# Binder design review: ribulose-phosphate 3-epimerase

The target is ribulose-phosphate 3-epimerase from an Actinomycetota bacterium, possibly just one domain of it.

Target sequence: MVKKFASLLSADASNYEKVIRKLEREKFNGFHFDILDGHFVRNFAFNAEIIKFLRKLTALPFNAHLEIENPEIYLDMFIEAGCNIITIHPQTCKKVERELRYIKAKNTLSSVAIDPDIKIDYIKNYLPLIDNILIMSVYPGFGKQKFIGASLQKIKRAKKMITSNNLNISISVDGAIDENTSKKVIECGADILIYGSSIFESEKI

Starting binder, a 75-residue minibinder: GLSPEERAFVERLVEEYLAEGGDDYDPDDDDDNDEDLAVAMSPELDERAEDPDEFERLFAALRDRLRERLRRRRQ

Folding the sequences together gives this model.
Amino acid sequence: MVKKFASLLSADASNYEKVIRKLEREKFNGFHFDILDGHFVRNFAFNAEIIKFLRKLTALPFNAHLEIENPEIYLDMFIEAGCNIITIHPQTCKKVERELRYIKAKNTLSSVAIDPDIKIDYIKNYLPLIDNILIMSVYPGFGKQKFIGASLQKIKRAKKMITSNNLNISISVDGAIDENTSKKVIECGADILIYGSSIFESEKI
Amino acid sequence: GLSPEERAFVERLVEEYLAEGGDDYDPDDDDDNDEDLAVAMSPELDERAEDPDEFERLFAALRDRLRERLRRRRQ
């Protein structure tokens, strides 16, 4: 019932094909790609051309997590690369509602990401345009951060907001997901768990 | 149950939150406030808690104690 997506941010970039095959055998339900522009987050990661090549390797859903300023000018690029879900940070958009409508009009799932320092209520006025809410349980852009406990209250509040408005919106959680945190975020109402560095960590010393 | 050390920790956080302008926290209307409290105190709670279950236990104690303190002020 709860789905697992894998973030490839911490994966060995020389071996993406092998990583994807391994994660398919491990029954992951999709892949999550962090797109970083050096401005919203001071780092760089995936781009649309890399994703286009990876699209050929699997039929599983791709989420493009646009951790970038002015994402509106890049939506087509990632949709055409084969992404099934587009996640944007609403505070980076001039007219977030317009961009959410555009994503949906392209037969693509619309998702909004909520940073640790942003309240869930920020998005309450455009919930019907959202297919998925991504709760960030770490700050965007870097792996290997500690789970932020306040995320639990955000998940609970998001779930309450969805059910009280009688909407069909899924909740994803991204950041420091492991055996312990996964149980708790599921209890709080998460539908999709995004695994990152925990799936690429070395064996015992 | 809180150990004496945990109780002292919770009391310190209550004092810190109130000192930082938490006086407008409404102890009787808490749906809107619990996210704010969690965000404000998460750094110290996260540093102390070994796992999310401990985080939630300490958070609940913090919230209940804060509510109690504010209700007493109103009386």

Every structure and binding effect described here is computed, and nothing has been measured.

## 1. S42E

S42E lowers predicted affinity relative to the starting design. S42, in the binder's helix 2, rests against target A150 and hydrogen-bonds to its backbone. Glutamate is longer, carries a charge and cannot donate a side-chain hydrogen bond. The design has no reliable pose, so its new contacts are unknown, and the starting design remains the running best.

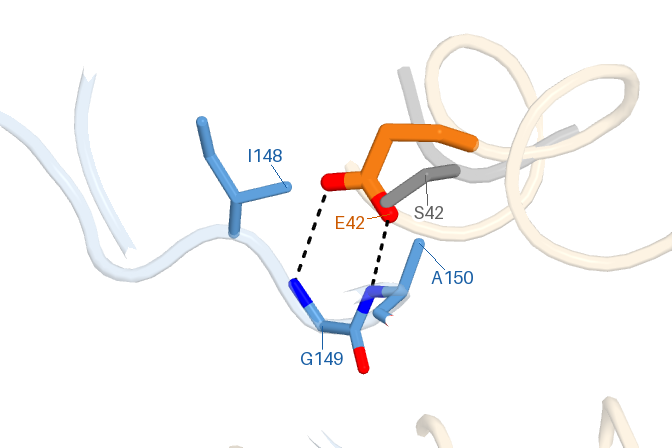
S42E near target I148, G149 and A150, with the old side chain in gray, the new one in orange and target residues in blue. In every panel, a dashed line is a polar contact in that particular model; the text follows the consensus of the predictions, so the two can differ.

## 2. D31E + D34Y + S42E + E47R

With D31E + D34Y + S42E + E47R, computed binding goes down sharply. Binder loop residue D31 originally forms a salt bridge with target K160, while D34 and E47 in helix 2 only graze target Q153 and K146. The model cannot place this design with confidence, and the extent of the loss cannot be assigned to any one change.

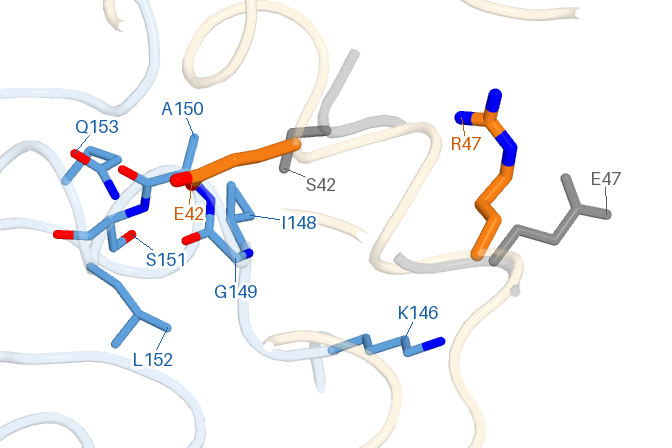
S42E and E47R, overlaid on the earlier pose, beside target K146 and I148 through Q153.

## 3. P52I

P52I raises predicted affinity and becomes the running best. In binder helix 3, proline lies against target T181 and K184. Isoleucine keeps K184 and reaches F147 and L152, which probably suit its branched hydrocarbon side chain. The gain comes even though binder E56 loses its salt bridge to target K156.

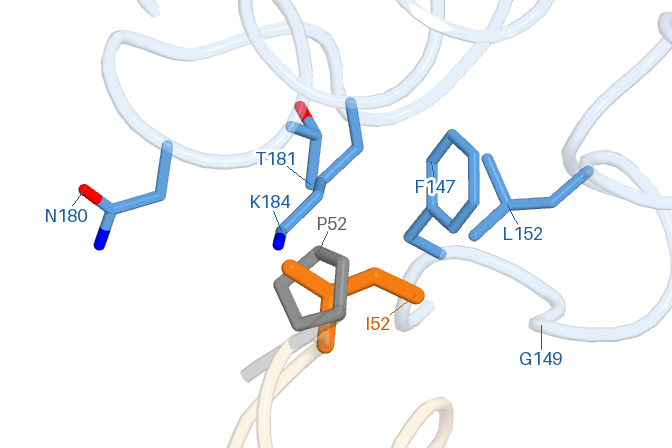
P52I among target F147, L152, T181 and K184.

## 4. E35Y + A49D + I52L + F59Y

E35Y + A49D + I52L + F59Y is computed to be strongly unfavorable. All the replaced residues touch the target: E35 at K119, I120 and K154, A49 through a backbone hydrogen bond to K146, I52 at the hydrophobic patch, and F59 at Q153. No dependable pose emerges, and the effects cannot be separated, so leucine at 52 is not ruled out.

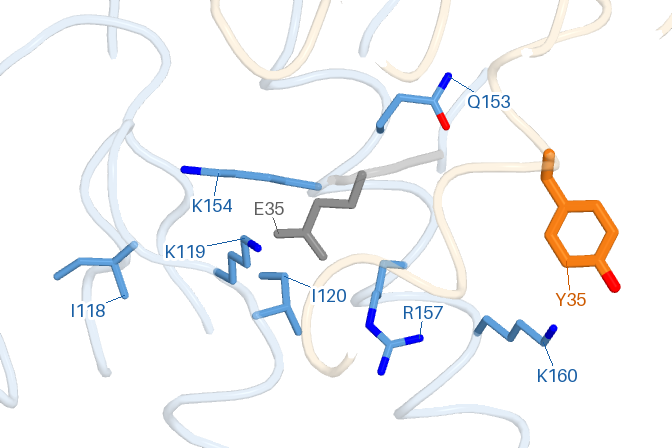
E35Y, overlaid on the earlier pose, near target K119, I120 and K154.

## 5. E35M

The modelled interface deteriorates with E35M. From helix 2, E35 lies against target K119, I120 and K154 and hydrogen-bonds to the I120 backbone. Methionine keeps K119 but otherwise shifts to Q153 and R157, losing that bond. A long nonpolar side chain may be a poor match for these polar, largely basic surroundings.

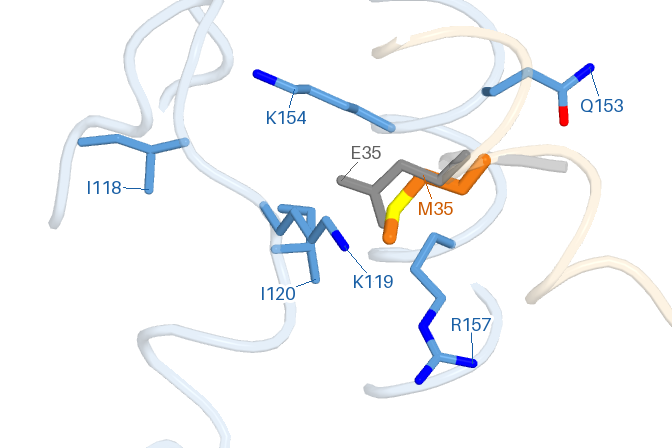
E35M with target K119, I120, Q153, K154 and R157.

## 6. D46S

D46S is predicted to be harmful. D46, in helix 2, touches target I148, hydrogen-bonds to the backbone of G149 and uses its own backbone to bond to K146. Serine retains only the K146 bond, and binder S42 also loses its bond to A150. The likely cost is that the target backbone at G149 and A150 is left without a partner.

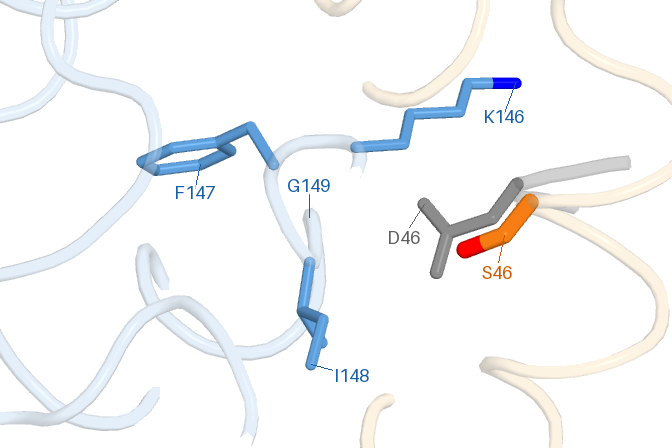
D46S beside target K146, F147, I148 and G149.

## 7. E56K

Predicted affinity falls steeply with E56K. In helix 3, E56 leans on target L152 and K184 and forms a salt bridge with K184, though it also sits near the like-charged E187. The lysine design has no trustworthy pose. Replacing attraction to K184 with repulsion is a plausible cause.

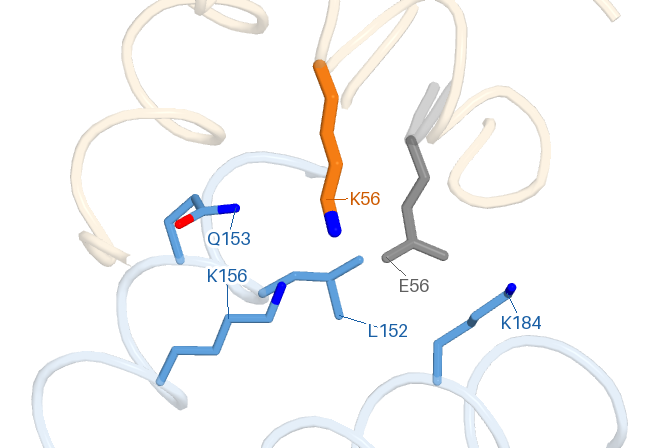
E56K, overlaid on the earlier pose, near target L152, K156 and K184.

## 8. A38W + D53Q

Under A38W + D53Q, the modelled interface deteriorates badly. A38 in helix 2 fits against target A150 and Q153, and D53 in helix 3 pairs with target K184. Tryptophan may be too bulky, and neutral glutamine cannot form the salt bridge. Either or both could matter, and the pose is too uncertain to tell.

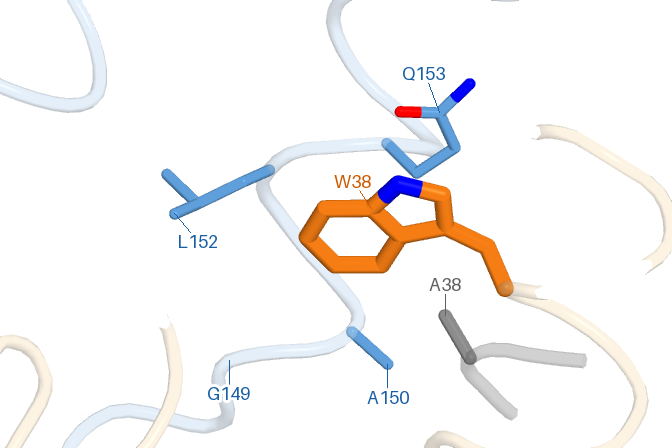
A38W beside target G149, A150, L152 and Q153.

## 9. V39M

Computed binding goes up with V39M, making it the new running best. The short valine in helix 2 only brushes target A150 and K154. Methionine extends to the target loop at D117, I118 and K119, so its length and flexibility probably let it cover surface that valine cannot reach.

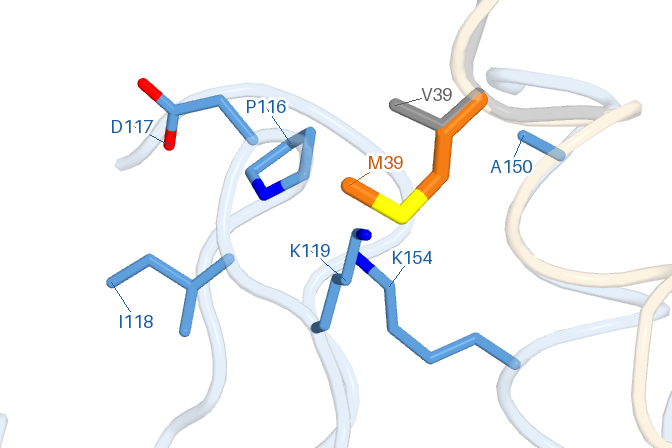
V39M with target D117, I118, K119, A150 and K154.

## 10. S42E + D46S

S42E + D46S is computed to be favorable and is carried forward, although each change alone lowers predicted affinity. S46 again keeps just the backbone bond to target K146. Now E42 takes over the contact with I148 and the hydrogen bond to the G149 backbone, while also touching and bonding to A150.

A reasonable inference is that this site wants a single carboxylate. G149 and A150 begin a target helix, where exposed backbone NH groups welcome an acid. E42 and D46 together would compete and repel, whereas serine at both positions supplies no acid. The background has also changed since the single changes, gaining M39 and, since design 1, I52, so these may contribute.

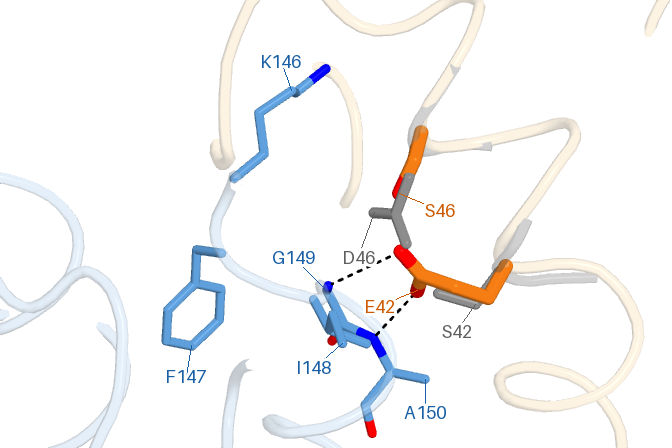
S42E and D46S along target K146 through A150.

## 11. D31G + N33D + E50A + F55W

The modelled interface improves with D31G + N33D + E50A + F55W, which becomes the running best. In helix 3, W55 keeps the phenylalanine's contact with target G149 and adds A150, small residues that leave room for a broad ring. Binder A50, in a loop, lightly touches target K146, and binder D36 gains packing against K119. G31 gives up the salt bridge to K160, and position 33 has no stable target contact before or after. Tryptophan is a plausible contributor, but no design isolates it.

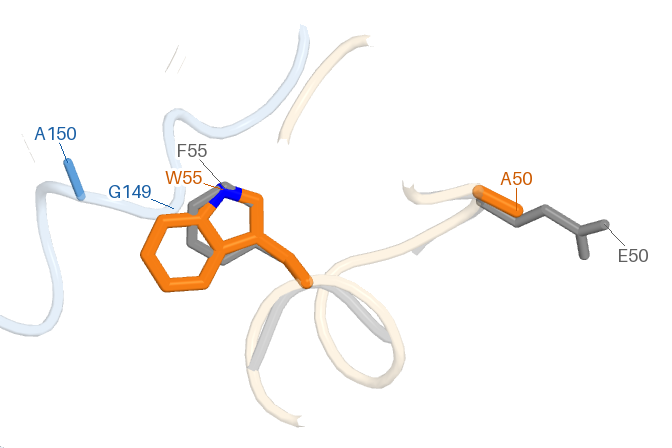
F55W and E50A, shown with target G149 and A150.

## 12. E35S

E35S is predicted to be harmless but brings no clear gain, so E35 stays. Serine trades the contacts with target K119, I120 and K154 for Q153 and R157, while binder D32 gains packing against K160. The I120 hydrogen bond is thus dispensable in this background, and its loss may not fully explain design 5. A small polar residue may simply fit here more easily than methionine.

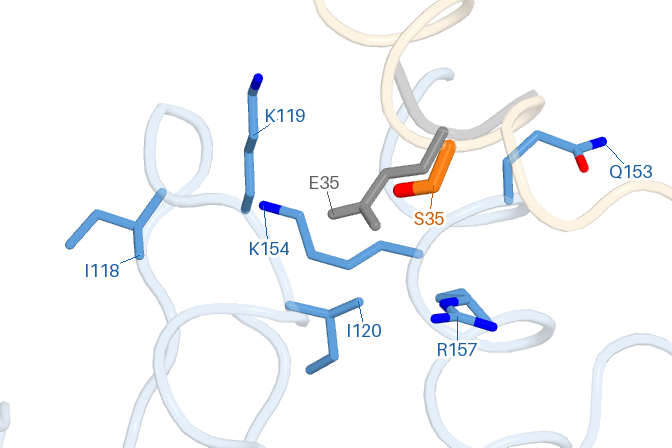
E35S near target K119, I120, Q153, K154 and R157.

## 13. I52D

Predicted affinity falls with I52D. Aspartate still touches target F147 and K184 but loses L152 and T181, and binder A49 loses its backbone bond to K146. No salt bridge to K184 appears in return. Together with design 3, this suggests that the position needs hydrophobic bulk more than charge.

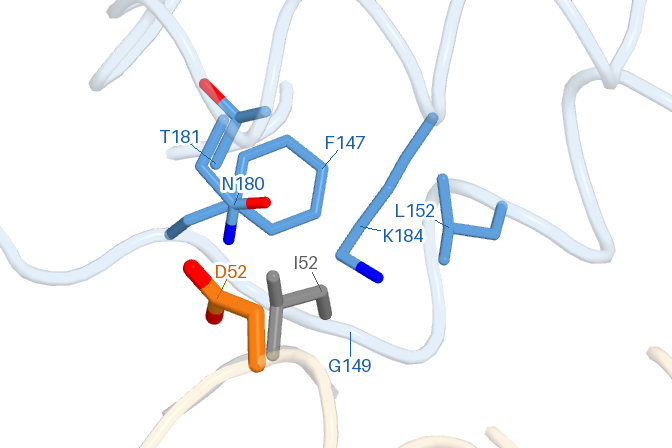
I52D among target F147, L152, T181 and K184.

## 14. E42R

E42R sends computed binding far down. Arginine keeps target I148 and turns toward P116, forming a hydrogen bond to its backbone, another to Y139 and a salt bridge with D117. However, it abandons the backbone of G149 and A150, whose NH groups need an acceptor that arginine's side chain cannot offer. The new contacts apparently do not make up for that loss.

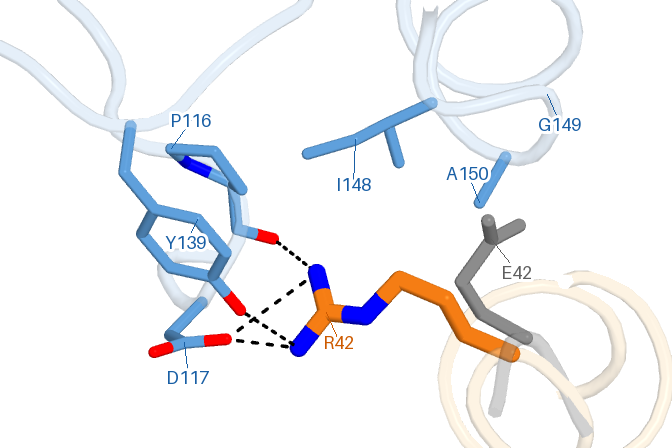
E42R with target P116, D117, Y139, I148, G149 and A150.

## 15. D36N

D36N leaves predicted affinity essentially unchanged, and the running best keeps D36. This helix 2 residue stays against target K119, with a hydrogen bond replacing the salt bridge. A neutral polar partner seems sufficient for this lysine.

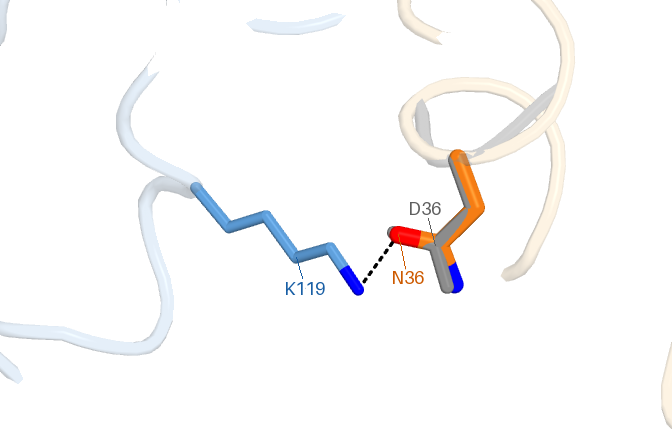
D36N beside target K119.

## 16. D53R

D53R is predicted to be very harmful. It removes the acid that pairs helix 3 with target K184, and the design cannot be placed reliably. As with E56K, a positive charge near that lysine is the likely problem.

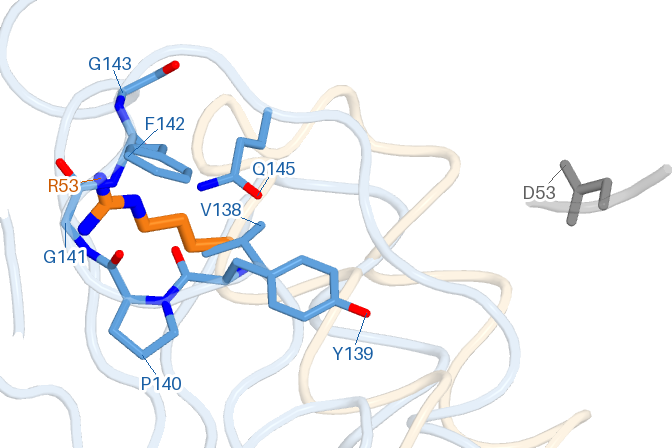
D53R, overlaid on the earlier pose, with target V138 through G143 and Q145.

## The overall best design

Design 11 is the overall best, with a confidently modelled interface and predicted binding far above that of the start. It carries D31G + N33D + V39M + S42E + D46S + E50A + P52I + F55W.

Final sequence: GLSPEERAFVERLVEEYLAEGGDDYDPDDDGDDDEDLAMAMEPELSERAADIDEWERLFAALRDRLRERLRRRRQ

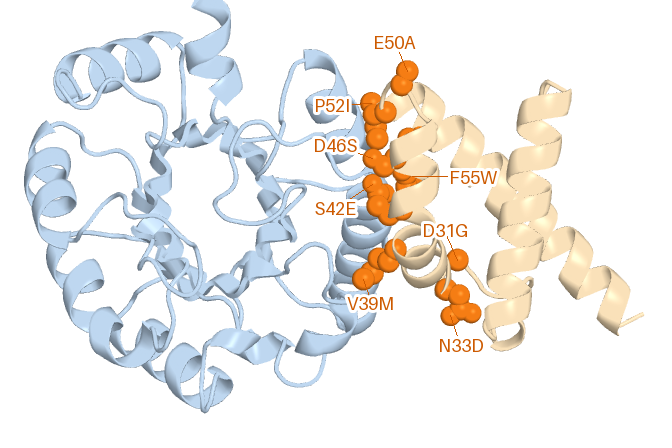
The final complex, with the target in pale blue, the binder in pale orange and side chains that differ from the start as orange spheres.

## What this target wants

The predictions favor a single acid from binder helix 2 against the target backbone at G149 and A150, best supplied by E42 with serine at 46. Binder positions 46 and 49 hold target K146 through their own backbones. Hydrophobic side chains are favored at 52, where isoleucine meets target F147 and L152, and at 39, where methionine reaches the D117 to K119 loop. The best design also has W55 over G149 and A150, and A38 and F59 against Q153, though none is tested alone.

The predictions also favor keeping binder D53 and E56 opposite target K184. Binder D30 and D32 pair with target K160, and D32 with R157 as well, but their importance is untested. Positions 35 and 36 are more forgiving, accepting serine and asparagine respectively.

The models argue against positive residues at 42, 53 or 56, aspartate at 52 and methionine at 35. Positions 42 and 46 are best changed together, avoiding acids at both or at neither.